User: A tryptophan in a loop marks the site on this target, a head decoration protein from Paraburkholderia.

The target sequence is MANPKVPPPELPPSDVSPPVQPAMANPQVTPLVEIWHDGGFLVSEANGHQSRDTIQLTGGVKVLAGTVLGLLTSGASAGSWAPLNPAAADGSELAGGVLCGARDVTFADRAAVAVTRSAEVNTSELVWPSTATPAQIATAIAQLQMHGILAR

The starting nanobody is QVQLVESGGGVVQPGRSLRLSCAASGSVSNIVQMGWYRQAPGKQRELVASILIDIGDTNYADSVKGRFTISRDNSKNTMYLQMNSLKPEDTAVYYCYANVLEPYPEGYKRFEKYWGQGTQVTVSS

Here is the predicted structure of the unmutated complex.
Amino acid sequence: MANPKVPPPELPPSDVSPPVQPAMANPQVTPLVEIWHDGGFLVSEANGHQSRDTIQLTGGVKVLAGTVLGLLTSGASAGSWAPLNPAAADGSELAGGVLCGARDVTFADRAAVAVTRSAEVNTSELVWPSTATPAQIATAIAQLQMHGILAR
Amino acid sequence: QVQLVESGGGVVQPGRSLRLSCAASGSVSNIVQMGWYRQAPGKQRELVASILIDIGDTNYADSVKGRFTISRDNSKNTMYLQMNSLKPEDTAVYYCYANVLEPYPEGYKRFEKYWGQGTQVTVSS
């Protein structure tokens, strides 16, 4: 006599809003890992997801998981993060983090999760702007390593 | 579009040196990073050393720091691994790799990783 126990469904995806903490074995911080495995770039990180921040993402485009980001330090969007722009002078030229999950900020800025420290990433999974040259990308990788984001 | 050809492997006694070379051809202007992995029998492949081609920054596994040196020639198409003070535990197949910048959807860029076929290094008496 089979008892077809159906586990409760996970919450349906109703919004791309920021982190929810399901299912961590030892949740001392928001358990963002399960929500954001879709990036694939992350090799290891500090315990308890101490490598991650919740950020405000801007830039006016669809931003893919694994995109290298810079922190804006000037202008109306200072304090927000945007896709790396090596030609800029507003802070987005300096690589400081990696976006965990894709976000579409074409029409509105959104909260997002980024790795900003103390992690190893798979260099092959990082995503770069179309205008970046090989030399600019090498510099950005070195900048990530200065934040403790080791690109292997 | 990138091909990697390794050379310089062989059999040496402990305490001796070898120099591995990796020559890149094809779309070499898009290479951003090169390096070496190694795999000993029964072990997982591990990173040994890497170099960011345009800026020269290097990274090494702890087990080889101070003994191995990665470098590149003036053309930046050939990378070297100087392996000094070799130990039996350095015995492995050494694989050259390159991270090459290629187009990606939505107008982005992403790396494609290319591998050499490997060269055997054996350290034994």
């Amino acid at each position: 006599m089979a008892n077809p126990k159906v586990p409760p469904p996970e919450l349906p995806p109703s919004d791309v809003s920021p982190p929810v903490q399901p299912a961590m074995a030892n949740p001392q911080v928001t358990p963002l890992v399960e929500i954001w495995h879709d990036g694939g770039f992350l090799v290891s990180e500090a315990n308890g997801h101490q490598s991650r921040d919740t950020i405000q993402l801007t830039g006016g485009v669809k931003v893919l998981a694994g995109t290298v980001l810079g922190l804006l330090t000037s202008g109306a969007s200072a304090g927000s993060w945007a896709p790396l722009n090596p030609a800029a002078a507003d802070g987005s030229e300096l690589a400081g983090g990696v976006l965990c999950g894709a976000r579409d900020v074409t029409f509105a800025d959104r909260a997002a999760v980024a790795v900003t420290r103390s992690a190893e990433v798979n260099t092959s999974e990082l995503v770069w702007p179309s205008t970046a040259t090989p030399a600019q990308i090498a510099t950005a990788i070195a900048q990530l390593q200065m934040h403790g984001i080791l690109a292997r | 579009q990138v091909q990697l050809v390794e050379s310089g492997g062989g059999v040496v006694q402990p305490g001796r040196s070898l120099r591995l070379s990796c020559a890149a051809s094809g779309s070499v202007s898009n290479i951003v990073q090169m390096g070496w992995y190694r795999q000993a029998p029964g072990k997982q492949r591990e990173l040994v050393a890497s170099i960011l081609i345009d800026i020269g920054d290097t990274n090494y596994a702890d087990s080889v720091k101070g003994r191995f040196t990665i470098s590149r020639d003036n053309s930046k198409n050939t990378m070297y691994l100087q392996m000094n003070s070799l130990k039996p535990e350095d015995t492995a197949v050494y694989y050259c790799y390159a991270n090459v910048l290629e187009p990606y959807p939505e107008g982005y860029k992403r790396f494609e990783k290319y591998w050499g076929q490997g060269t055997q290094v054996t350290v034994s008496s």

How do they meet?

Model: The binder's CDR3 runs along target residues T123 to S130, pairing backbones with that tryptophan, W128. CDR1 and CDR2 rest against the target helix beginning at P134. All structures and outcomes here are computed predictions about the interface, not measurements.

User: The first trial is P105→F in the binder's CDR3, where the proline only grazes target L64. What happens?

Model: Predicted affinity is far lower, and no reliable pose emerges. With so little contact, the proline may matter for the shape of the loop.

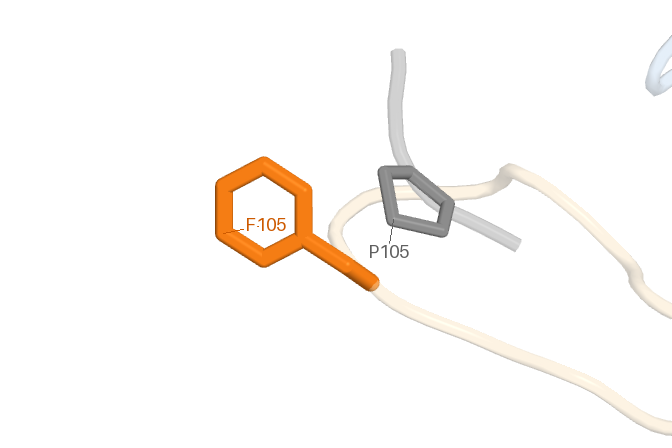
P105→F overlaid on the earlier pose, with the old side chain gray and the new orange; target residues, blue in close-ups, are too distant to appear. Throughout, dashed lines are the polar contacts of just the one model drawn; only those that persist from model to model count as bonds in the text.

User: What about K109→L in CDR3? The lysine pairs backbones with target W128, touches S130, and hydrogen-bonds to the backbone of S130 and A132.

Model: This is expected to help, and the variant becomes the current lead. Leucine keeps the backbone pairing and lies against target W128, P129 and S130, suggesting that this loop suits nonpolar contact. Elsewhere, binder L47 meets target R152, and binder N59 bonds to target Q145.

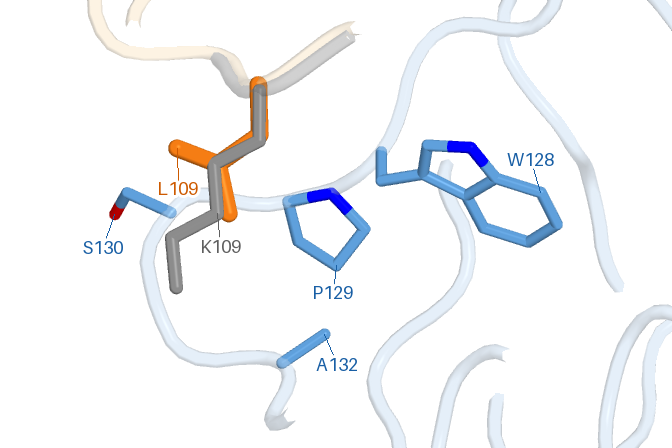
K109→L beside target W128, P129, S130 and A132.

User: In CDR2, D54 rests on target A135. How does D54→G fare?

Model: It is computed to be unfavorable. Glycine makes no lasting contact, and binder N59 loses its bond to target Q145, though binder N99 gains one to target S124. Glycine may loosen CDR2.

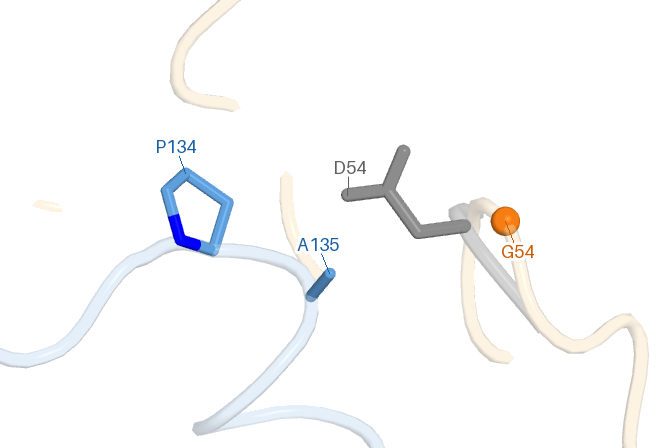
D54→G beside target P134 and A135.

User: And L101→R? This CDR3 leucine sits against target P134 and I137.

Model: The edit is predicted to weaken binding greatly, leaving no dependable pose. That nonpolar patch probably accommodates a long, charged side chain poorly.

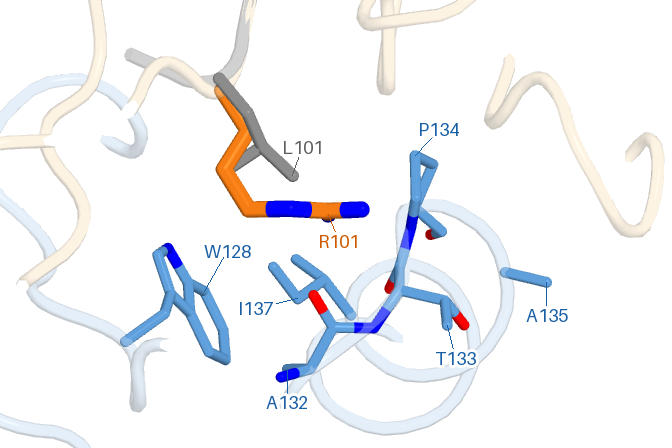
L101→R overlaid on the earlier pose, near target W128, P134 and I137.

User: Next come I55→V and N59→G together in CDR2. The isoleucine touches target A138, and the asparagine bonds to target Q145.

Model: Predicted affinity is lower. Valine still reaches A138, while glycine loses the bond. Either a smaller packing surface or a looser backbone could contribute, but the trial cannot separate the edits.

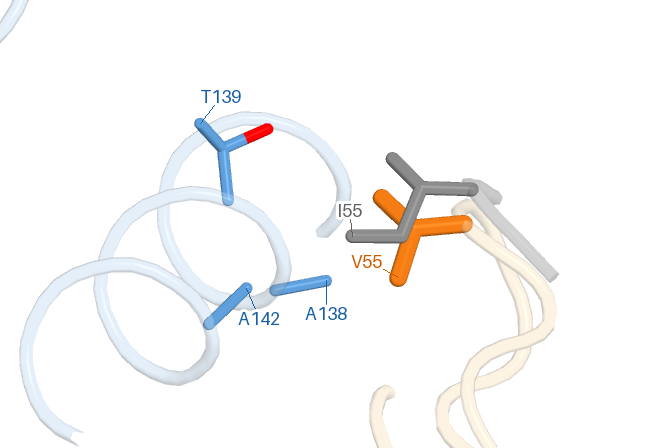
I55→V beside target A138, T139 and A142.

User: What does Y104→L do? This CDR3 tyrosine lies against target L64 and V127.

Model: It is expected to hurt. Leucine retains only V127, and the bond from binder N59 to target Q145 disappears. The larger ring may cover this patch better or help shape CDR3.

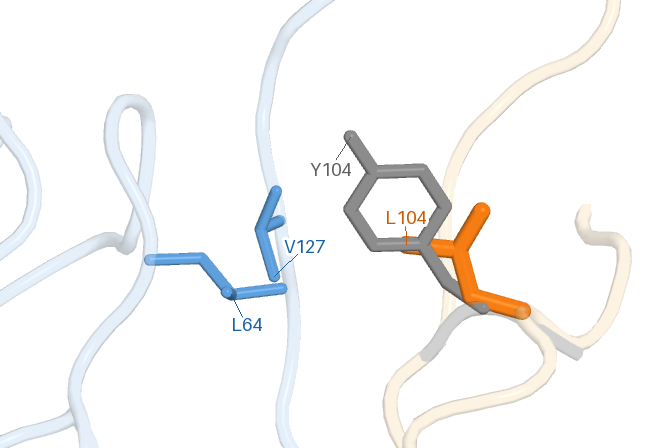
Y104→L beside target L64 and V127.

User: Back in CDR2, where I55 touches target A138, what about I55→R?

Model: The result is computed to be unfavorable. Arginine reaches target A138 and A142, but binder D54 and N59 lose their contacts with target A135 and Q145. A long, charged side chain may unsettle CDR2 on this alanine-rich helix.

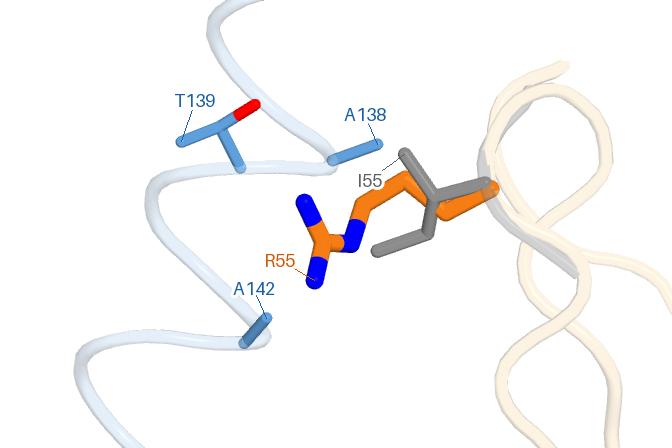
I55→R near target A138, T139 and A142, with the old binder overlaid on the new pose.

User: Y108→S replaces a CDR3 tyrosine that bonds to the backbone of target K62 and touches L64, V127 and W128. What follows?

Model: Predicted affinity is about the same, so the current lead stays. Serine only brushes the target, binder Y104 loses its packing, and binder R110 loses its bond to target S124. New contacts may compensate: binder Y95, E102 and Y114 meet target P8, K5 and P4, respectively.

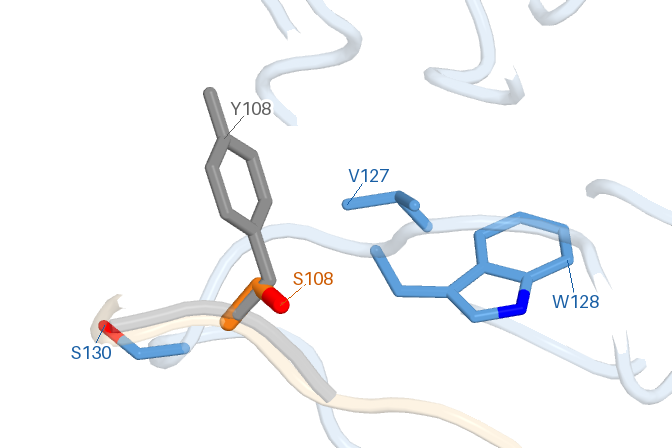
Y108→S near target V127, W128 and S130, with the old binder overlaid on the new pose.

User: Suppose Y104→K and Y108→L come together? Both tyrosines cover target L64 and V127, and the second also contacts K62 and W128.

Model: The pair is predicted to weaken binding sharply. Leucine keeps L64 and V127, but lysine finds no stable partner. The pose shifts, gaining framework contacts with target P8 while binder E106 and R110 lose contacts. Removing both rings may disturb how CDR3 sits, although the new charge could also matter.

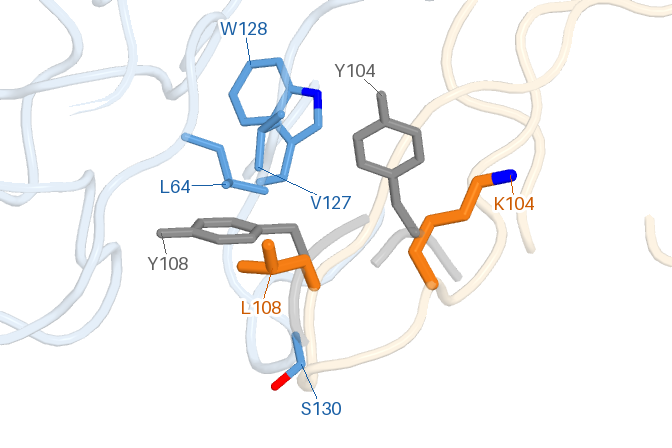
Y104→K and Y108→L near target L64, V127, W128 and S130, with the old binder overlaid on the new pose.

User: In CDR3, F111 nestles among target T123, S124, W128, I137 and I141. How does F111→I do?

Model: Predicted affinity is lower. Isoleucine keeps only T123 and W128, and binder N59 loses its bond to target Q145. Its branching next to the backbone may fit poorly here.

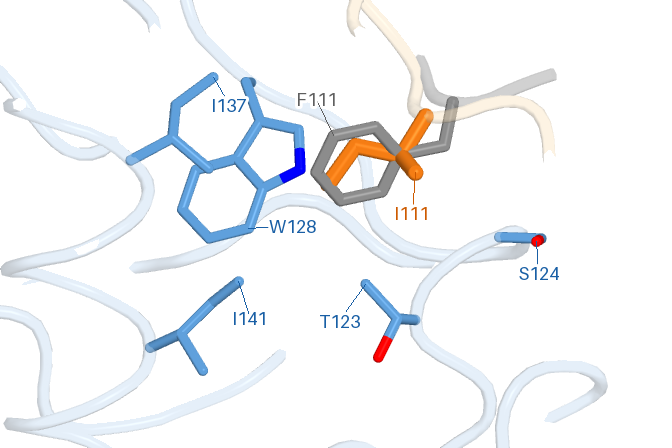
F111→I among target T123, S124, W128, I137 and I141.

User: And F111→L, replacing the same ring in the same pocket?

Model: That is predicted to strengthen binding, and it joins K109→L in the current lead. Leucine touches only target T123, so the contacts do not explain the gain.

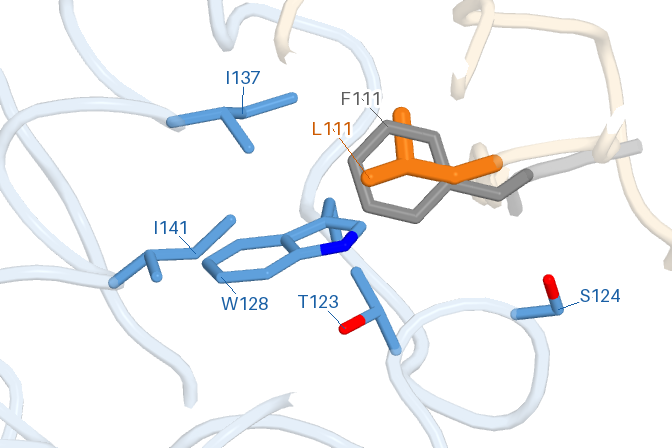
F111→L among target T123, S124, W128, I137 and I141.

User: What about N99→D with R110→K in CDR3? The asparagine touches target T123, and the arginine bonds to the backbone of target S124.

Model: Predicted affinity is higher, and both edits enter the current lead. Aspartate adds a hydrogen bond to T123, while lysine keeps the S124 bond and lies along target E125, L126 and V127. Binder L111 and K113 gain bonds to target S124 and T123, though binder E106 leaves target L64. The richer polar network may explain the gain, but neither edit can be credited alone.

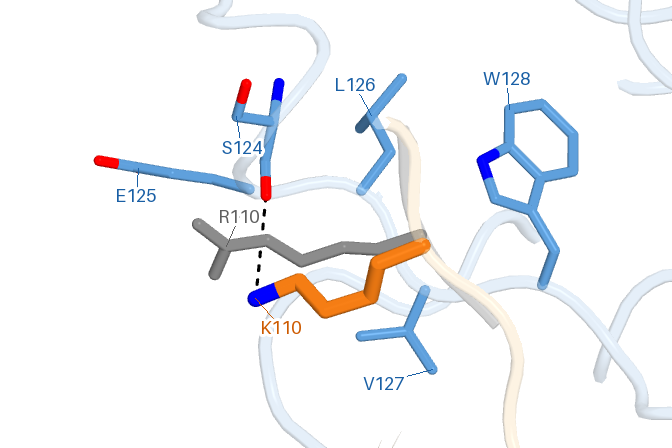
R110→K along target S124 to W128, with the old binder overlaid on the new pose.

User: D57 in CDR2 just skims target A142. Does D57→N matter?

Model: It is computed to be roughly neutral and is not kept. Asparagine skims the same alanine, so the charge seems unimportant here.

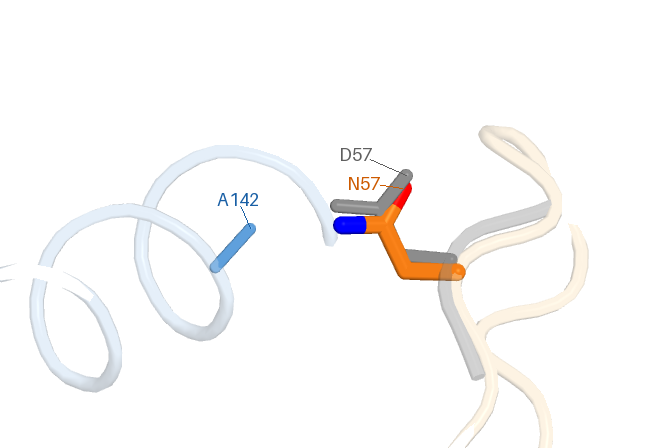
D57→N beside target A142.

User: How about Y114→V? This CDR3 tyrosine leans on target P4 and K5.

Model: Predicted affinity hardly moves, and tyrosine stays. Valine has no lasting contact, and binder L111 loses its bond to target S124, suggesting that these interactions are dispensable.

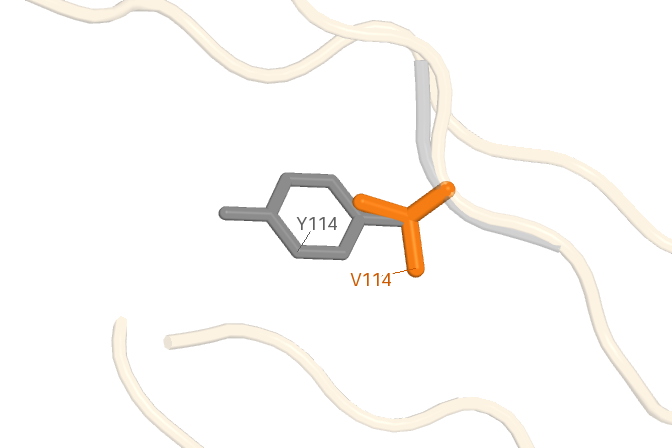
Y114→V with the old binder overlaid on the new pose and no target residue close enough to draw.

User: Binder L111 bonds through its backbone to target S124. What does L111→M bring?

Model: Little change in binding is expected, so leucine remains. Methionine touches target T123, W128 and I137 but lacks that bond, perhaps an even trade.

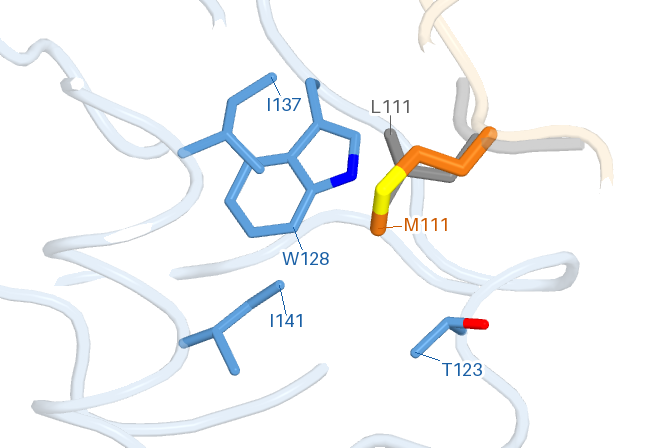
L111→M near target T123, W128, I137 and I141, with the old binder overlaid on the new pose.

User: Now take N59→S in CDR2 with E102→M in CDR3. The asparagine bonds to target Q145, and the glutamate forms a salt bridge with target K5.

Model: Together they leave predicted affinity about level, and neither is kept. Both interactions vanish, as does the bond from binder L111 to target S124. Such polar contacts may add little when water can replace them.

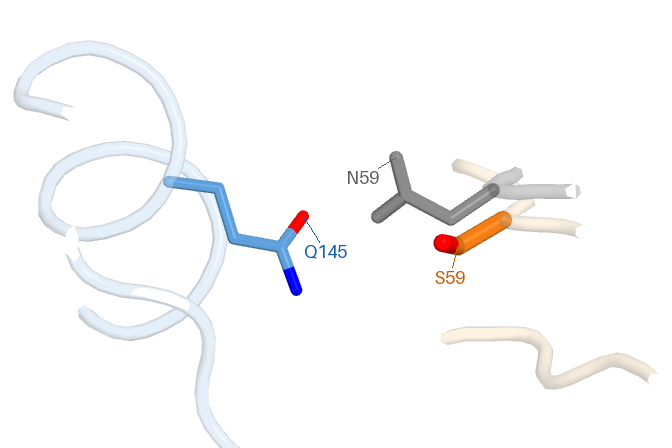
N59→S beside target Q145.

User: And E102→W alone, replacing that same partner of target K5?

Model: The computed effect is about neutral, so the current lead stands. Tryptophan finds no steady partner, and the pose shifts. Binder N59, D99 and K110 lose hydrogen bonds, possibly offset by binder L109 and L111 reaching target A132 and I137.

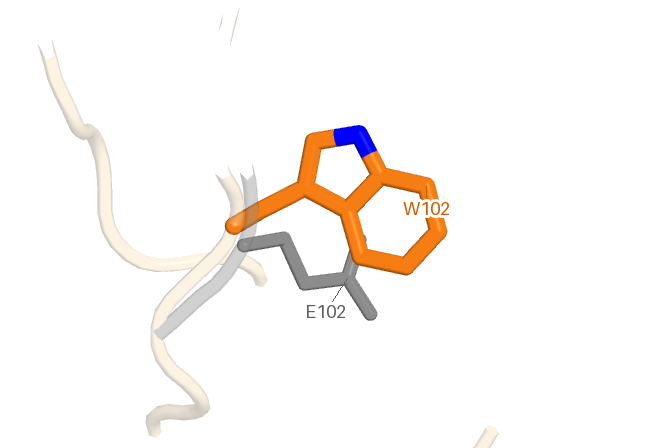
E102→W with the old binder overlaid on the new pose and no target residue close enough to draw.

User: What of L109→K with K113→R in CDR3? The leucine pairs backbones with target W128 and touches W128, P129 and S130, while the lysine bonds to target T123.

Model: These edits are expected to hurt badly, and no trustworthy pose results. Losing the leucine's packing plausibly contributes, but the starting design docks with lysine there, so K113→R or the combination may matter too.

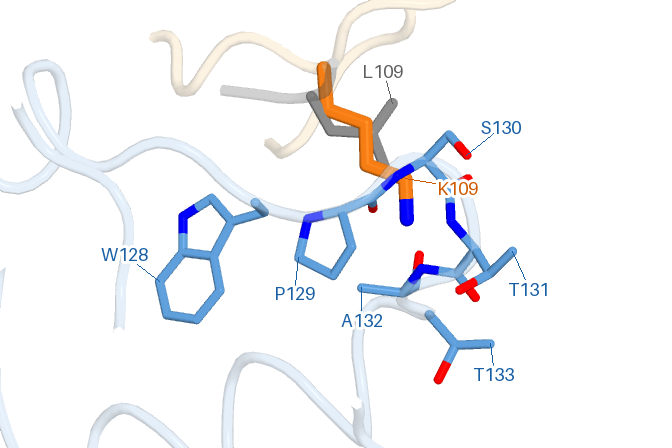
L109→K overlaid on the earlier pose, near target W128 to T133.

User: Which design comes out best overall?

Model: The one carrying N99→D, K109→L, R110→K and F111→L. Its predicted affinity is far higher than the starting design's, and its interface is modelled with confidence.

Its sequence is QVQLVESGGGVVQPGRSLRLSCAASGSVSNIVQMGWYRQAPGKQRELVASILIDIGDTNYADSVKGRFTISRDNSKNTMYLQMNSLKPEDTAVYYCYADVLEPYPEGYLKLEKYWGQGTQVTVSS

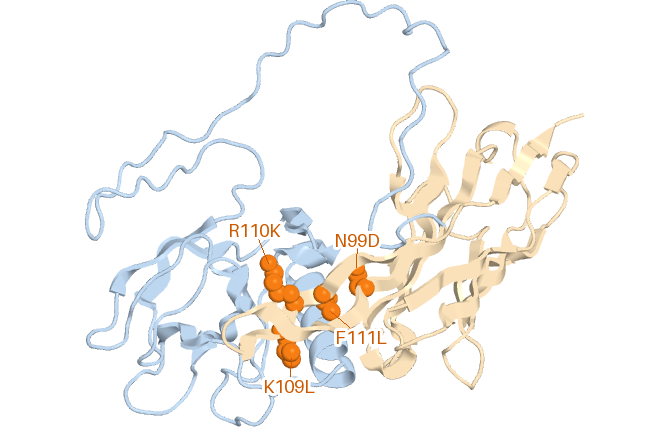
The final complex, with the target pale blue, the binder pale orange and the changed side chains as orange spheres.

User: So what does this target want from a binder?

Model: The predictions favor a CDR3 that pairs backbones with target W128, with leucine at binder position 109 covering that loop. At binder 111 they favor leucine, with methionine comparable and isoleucine poorer. Binder D99 and K110 are favored as a pair along target T123 to V127. Against the target helix, the preferred design keeps nonpolar binder residues V32, L52, I55 and L101, with D54 meeting target A135.

The predictions argue against arginine at binder 55 or 101, glycine at 54, leucine at 104 and phenylalanine at 105. They also disfavor the pairs I55→V with N59→G, Y104→K with Y108→L, and L109→K with K113→R. Binder positions 57, 102 and 114 tolerate the replacements tried, as does 108 when changed alone to serine.